# Fitting a helical minibinder to the protease Prp

How does a binder grip a surface where glycines and alanines lie among larger hydrophobic side chains and scattered polar groups? It must cover nonpolar patches closely without stranding polar atoms away from water. This is the problem posed by a largely helical site on Prp, the ribosomal processing cysteine protease of Bacillota.

Target sequence: MLKVQLLRKHDEPDLADPGRVPVGILVGFKVLGHAGFAEHGQDIVCAGVSALAQGALLGLQDVLGDKVSFRKQPGYLEVELDVKDAGELAPRTVLRTLELGLLSIARAYSTYIDVAYQDID

Starting four-helix minibinder: SERLEELFERIRERNSKEDIAEFMFFIAEVFAENPPGTLEELKRELRRKLEEEGFSEEQIELYLEFFEAEFEEFS

Predicted structure:
């Protein structure tokens, strides 16, 4: 099974506006494991997740350069941004597209991939 | 890897600066609209989306090559 964590940071509650709901933004992600949907080289779940996750890393690096923190090994990818960088339009768009794509894969192949959120302070 | 970075650079030279997010969006659409059962079905649907968006055959082959290199490295 593939395990995906979407790293999310919430802003602080605004005491001057108690009705405002804190906004969470994605600041990174982790992908680990293998789906086991099909044999090696034919696993479309791994192929889709790889395309989205590695595409996101390259897209973030194209915009932010060395501000992108990452670790990459076979069956493992971790990417993290400072919250101020993650809030910029282009990085935010890349991570939102990643989120939507991963959720679509998880909906269709729910026994092979788990997508969860990890809130950070 | 050097291979993925080379392919990514070639994609950027021929397309806009938003090319990678656009490609990710097409992948997301394939899985949302008609989840494939095989790798060949996935590649076929991805090609179809790129053709519908007006990409040249040369650009489509570059994107598909990039896709396969990503999958190979992840595996």
């Amino acid at each position: 099974m593939l395990k995906v964590q979407l790293l999310r940071k919430h802003d602080e509650p605004d005491l001057a506006d108690p009705g405002r709901v804190p906004v969470g933004i994605l600041v990174g992600f982790k992908v680990l494991g293998h789906a086991g949907f099909a044999e090696h080289g034919q696993d479309i779940v791994c192929a889709g997740v790889s395309a989205l996750a590695q595409g996101a890393l390259l897209g973030l690096q194209d915009v932010l350069g060395d501000k992108v923190s990452f670790r990459k090994q076979p069956g493992y990818l971790e990417v993290e941004l400072d919250v101020k960088d993650a809030g910029e339009l282009a990085p935010r768009t890349v991570l939102r597209t990643l989120e939507l794509g991963l959720l679509s894969i998880a909906r269709a192949y729910s026994t092979y991939i788990d997508v969860a959120y990890q809130d950070i302070d | 890897s050097e291979r993925l970075e080379e392919l990514f650079e070639r994609i950027r030279e021929r397309n806009s600066k938003e090319d990678i997010a656009e490609f990710m969006f097409f992948i997301a659409e394939v899985f949302a609209e008609n989840p494939p059962g095989t790798l060949e079905e996935l590649k076929r649907e991805l090609r179809r989306k790129l053709e519908e968006e007006g990409f040249s055959e040369e650009q489509i082959e570059l994107y598909l090559e990039f896709f396969e290199a990503e999958f190979e490295e992840f595996s």

Each mutant is made from the running best and compared with it. All structures and binding effects here come from computation, not experiment.

## M24H, F25Q, F31T and A32Y

All four mutations lie in binder helix 2. M24 nestles among target L52, A56, V94, T97 and L98, while F31 rests on target G48, I105 and Y109. F25 and A32 only graze target T97 and S104, respectively.

With these mutations, the binder is expected to bind far less tightly. No reliable pose emerges. Putting polar groups against hydrophobic patches may be responsible, but no single mutation can be blamed.

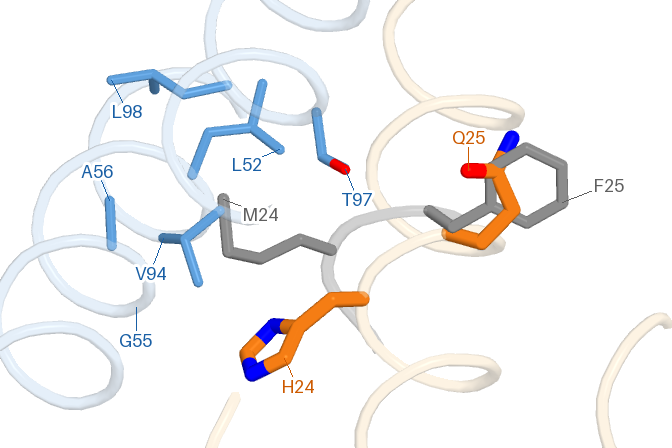
M24H and F25Q, overlaid on the earlier pose near target L52, V94 and L98, with old side chains gray, new ones orange and target residues blue. The close-ups each come from a single predicted structure, whose polar contacts are dashed; the text counts only contacts that most of the models share.

## F31A

This mutant removes only the binder ring that covers target G48, I105 and Y109. With F31A in place, predicted binding is much weaker than for the running best. The model finds no convincing placement, suggesting that the ring helps anchor the binder.

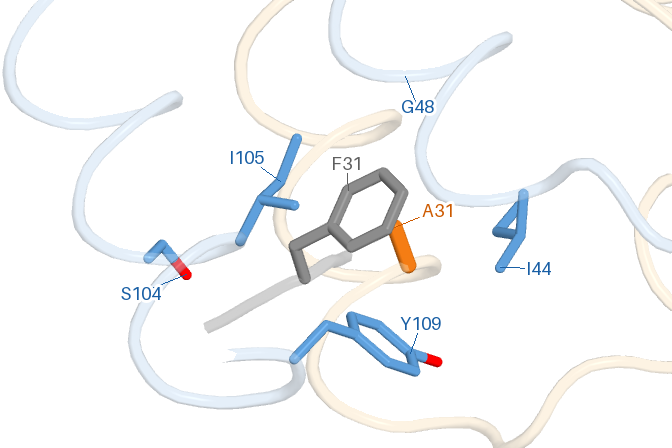
F31A beside target G48, I105 and Y109.

## F8V, M24Y, L39F and F67H

Binder F8, in helix 1, touches target L58 and D62, and M24 occupies the patch around target L52. L39, in helix 3, meets target I44, while F67, in helix 4, covers target A47 and A51.

The predicted effect of this combination is to reduce binding sharply. Its pose is uncertain, so contacts cannot identify the cause. The starting design remains the running best.

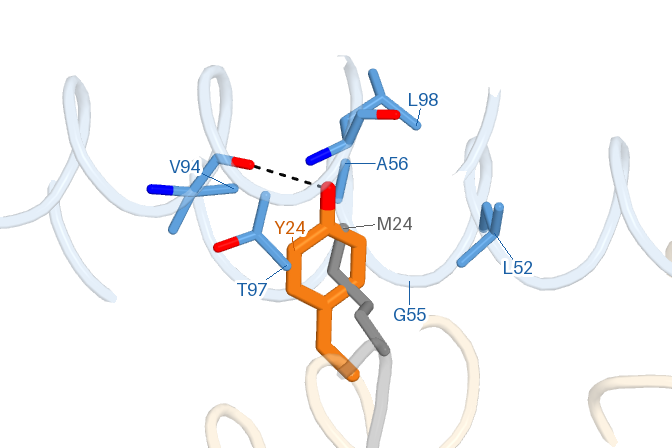
M24Y near target L52, A56, V94 and L98.

## F8M, L39I, E58D and E70S

Binder F8 lies against target L58 and D62, and L39 against target I44. In binder helix 4, E58 has no lasting contact, whereas E70 touches target A51 and Q54 and makes backbone-mediated hydrogen bonds with S50, Q54 and G55.

Checked in silico, this mutant looks like a large upgrade, and it becomes the running best. M8 keeps target L58, I39 adds target Q42, S70 retains only target Q54, and D58 stays unengaged. Binder L4 now reaches target Q54, and binder I11 and R12 reach target L58, although R12 loses its salt bridge to target D62. Helix 1 may settle more closely, but the credit belongs to the set.

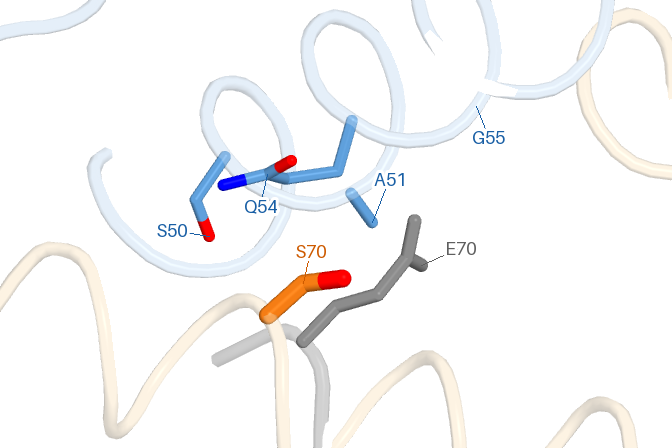
E70S beside target S50, A51, Q54 and G55.

## F66L

In the new running best, F66 of helix 4 lies across target Q54, G55 and L58. With F66L, the binder is expected to bind much less tightly.

Leucine merely brushes L58, and binder E73 loses its hydrogen bond to target Q54 and its salt bridge to target K72. A broad ring probably covers the exposed backbone at glycine better than a branched side chain does.

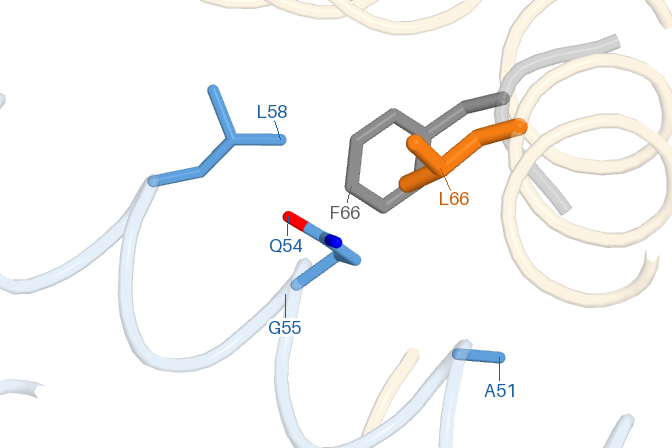
F66L near target Q54, G55 and L58.

## R12M, P36N, I39L and S70L

Binder R12 touches target L58 and D62, and the backbone of loop residue P36 hydrogen-bonds to target Y109. I39 meets target Q42 and I44, and S70 meets target Q54. With these mutations in place, computed binding is far weaker than for the running best.

The binder adopts a different pose: M12 lands on target G101, S104 and I105, L70 meets target R96, and N36 and L39 make no steady contact. The original arrangement is apparently disfavored, though the individual effects cannot be separated.

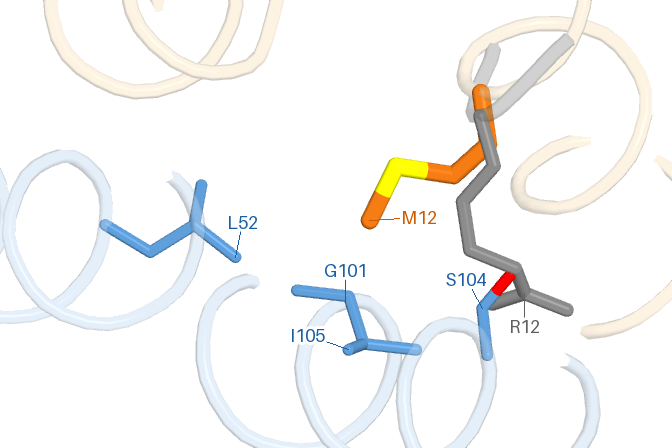
R12M near target G101, S104 and I105, with the old binder overlaid on the new pose.

## A21L

Binder A21, in helix 2, scarcely reaches target T97. What A21L does to predicted binding is essentially nothing, and it is not kept. Leucine does gain contact with target T93 and V94, so added contact alone need not improve a design.

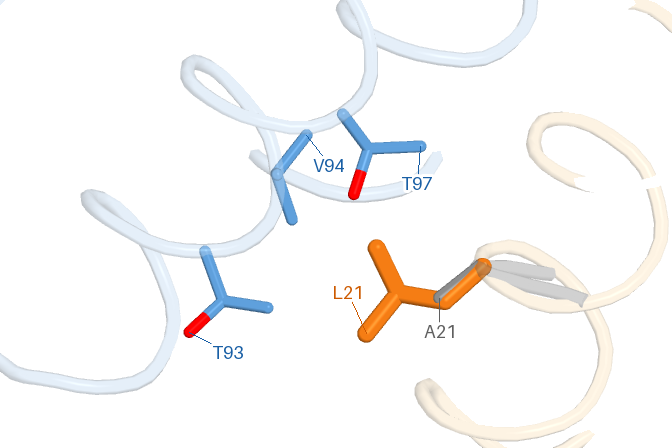
A21L beside target T93, V94 and T97.

## M24F

Binder M24 sits among target L52, G55, A56, V94, T97 and L98. In silico, M24F looks like a major downgrade.

The ring touches the same residues, but binder I20 loses target G59, and binder E73 loses its hydrogen bond to target Q54. A rigid ring may force adjustments that flexible methionine avoids.

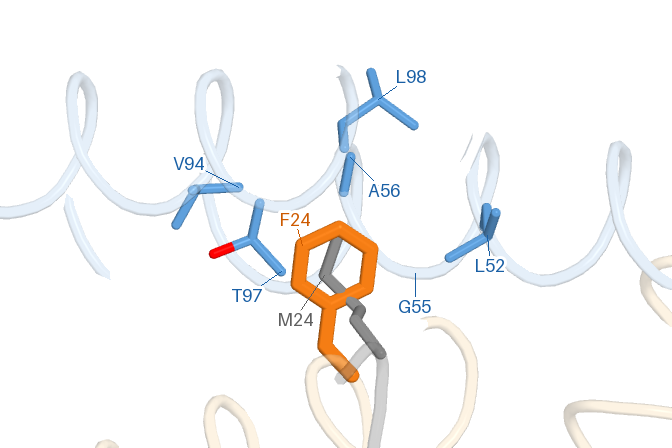
M24F among target L52, G55, V94 and L98.

## M24Y

The same methionine, spanning target L52 to L98 across the pocket, now becomes tyrosine. With M24Y alone, the binder is expected to bind far less tightly.

Tyrosine retains only target L52 and G55. Binder I11, R12 and I20 stop packing against target L58, despite new polar contacts that include the R12 salt bridge to target D62. The hydroxyl-bearing ring seems too bulky and polar for this pocket.

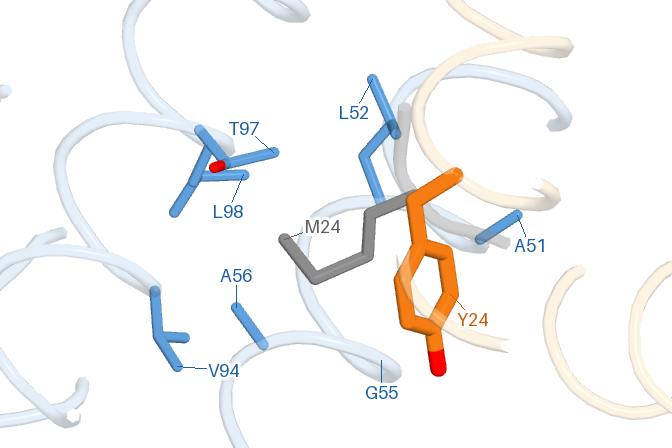
M24Y with target L52, G55, A56, V94 and L98.

## F31W

Binder F31 currently contacts target I44, G48, I105 and Y109. With F31W in place, modelled binding is much weaker than for the running best.

Tryptophan trades target I44 for S104, and binder I20 loses target G59. The larger ring may fit poorly, although these modest shifts do not fully explain the penalty.

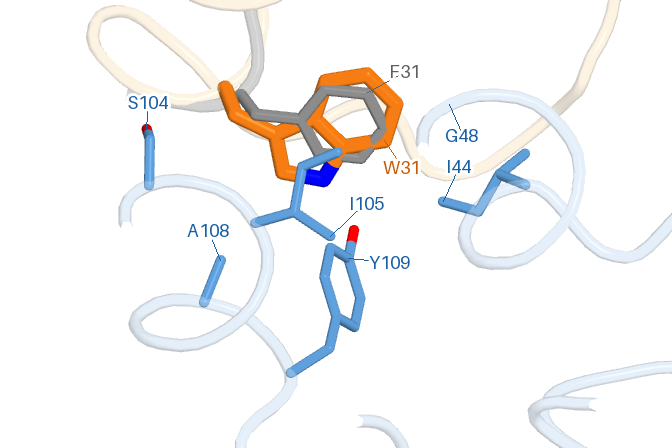
F31W near target I44, G48, S104, I105 and Y109.

## L42W

Binder L42, in helix 3, only skims target I44 and G48. The computed effect of L42W is to reduce binding greatly.

Tryptophan engages both residues, but binder P35 loses target A108, binder P36 loses its hydrogen bond to target Y109, and binder R12 leaves target D62. The added bulk plausibly buys local contact by displacing the neighboring loop.

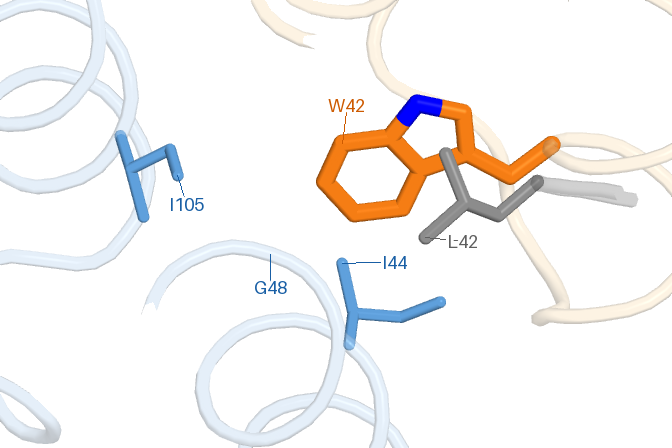
L42W beside target I44, G48 and I105.

## M8N

Binder M8 leans on target L58 from helix 1. Checked in silico, M8N looks like a wash, so methionine stays. Asparagine still touches L58, while binder I20 shifts from target G59 to G55. This position apparently does not require a hydrophobic side chain.

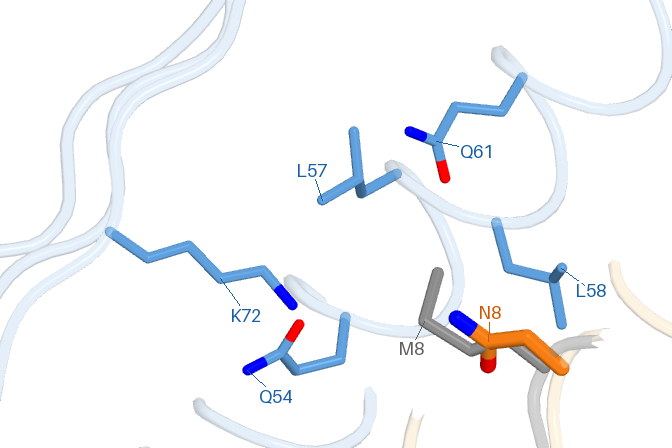
M8N near target L57, L58 and Q61.

## K17F

Binder K17, at the start of helix 2, touches target V63. With K17F, the binder is expected to bind more tightly, and this mutant becomes the running best.

Phenylalanine keeps V63, adds target A90 and T93, and makes a backbone hydrogen bond with target D62. The ring probably suits this mostly nonpolar patch better than a charged lysine does.

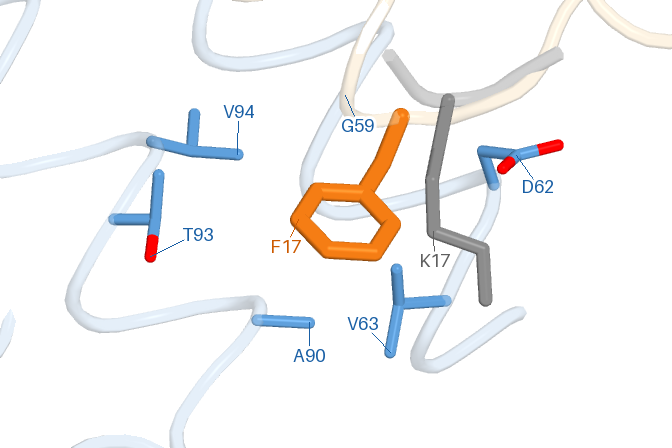
K17F among target D62, V63, A90 and T93.

## F31A in the K17F background

Binder F31 now covers target G48, S104, I105 and Y109. With F31A in place, predicted binding is weaker than for the running best.

This time a pose persists: alanine touches I105 and has a backbone hydrogen bond with Y109. However, binder P35 and P36 lose their hold on target A108 and Y109, suggesting that the ring also helps position the loop.

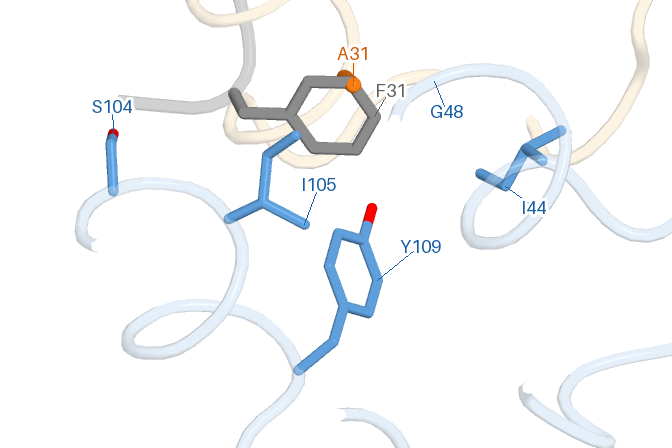
F31A beside target G48, S104, I105 and Y109.

## F17P, M24F, A28G and E73R

Binder F17 covers target V63, A90 and T93, and M24 fills the pocket around target L52. A28, also in helix 2, grazes target G101 and S104, while E73, in helix 4, pairs with target K72. What this mutant does to predicted binding is reduce it severely.

P17 only brushes target D62, F24 touches just target A51 and G55, and G28 remains marginal. R73 gains a backbone hydrogen bond with target G75 but brings positive charge close to K72. Lost packing, repulsion and helix weakening by proline and glycine could all contribute.

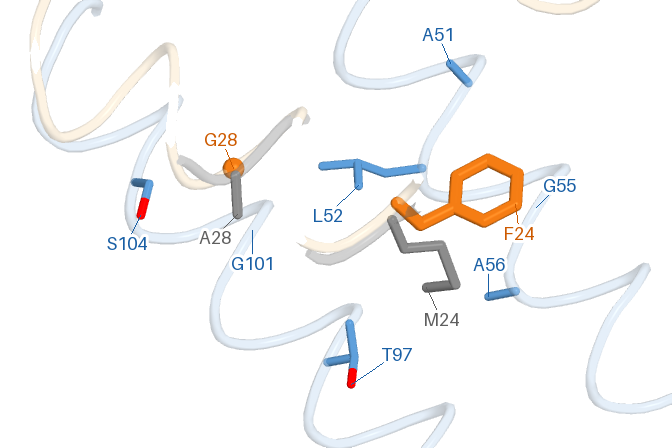
M24F and A28G near target A51, G55, G101 and S104.

## A32T

Binder A32, late in helix 2, lies just within reach of target S104. In silico, A32T looks like an even trade and is not retained. Threonine hydrogen-bonds to S104, but that bond may only repay the cost of removing water from the two partners.

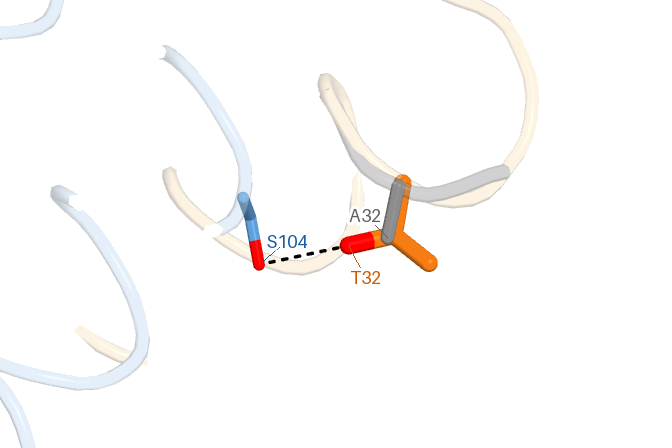
A32T beside target S104.

## What Prp wants from a binder

The overall best design carries F8M, K17F, L39I, E58D and E70S, and is predicted to bind far better than the starting design.

Final sequence: SERLEELMERIRERNSFEDIAEFMFFIAEVFAENPPGTIEELKRELRRKLEEEGFSEDQIELYLEFFEASFEEFS

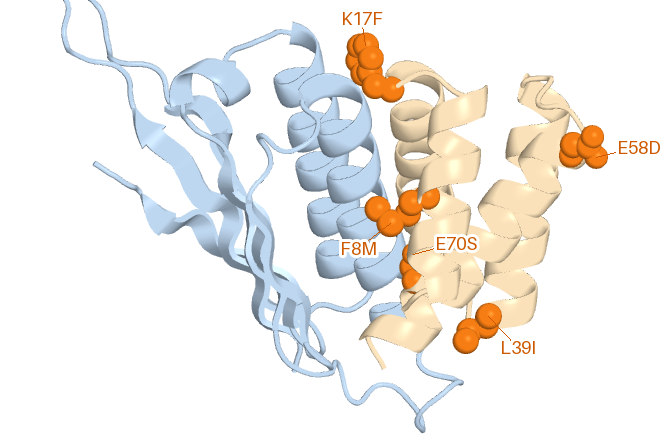
The final complex, with the target pale blue, the binder pale orange and side chains that differ from the start as orange spheres.

The predictions favor closely fitted hydrophobic side chains at four binder positions. Flexible methionine at 24 suits the pocket around target L52, V94 and L98. Phenylalanine is preferred at 31 against target G48, I105 and Y109, at 66 across target Q54, G55 and L58, and at 17 beside target V63, A90 and T93.

Binder F67, F71 and F74 extend the modelled interface, supported by the P35–P36 loop and the E73 salt bridge, though none is tested alone. Positions 8, 21 and 32 tolerate the single mutations tried without benefit.

The predictions argue against aromatic rings at 24, shrinking or enlarging F31, leucine at 66 and tryptophan at 42. They favor side chains that add nonpolar coverage while leaving the existing contacts seated.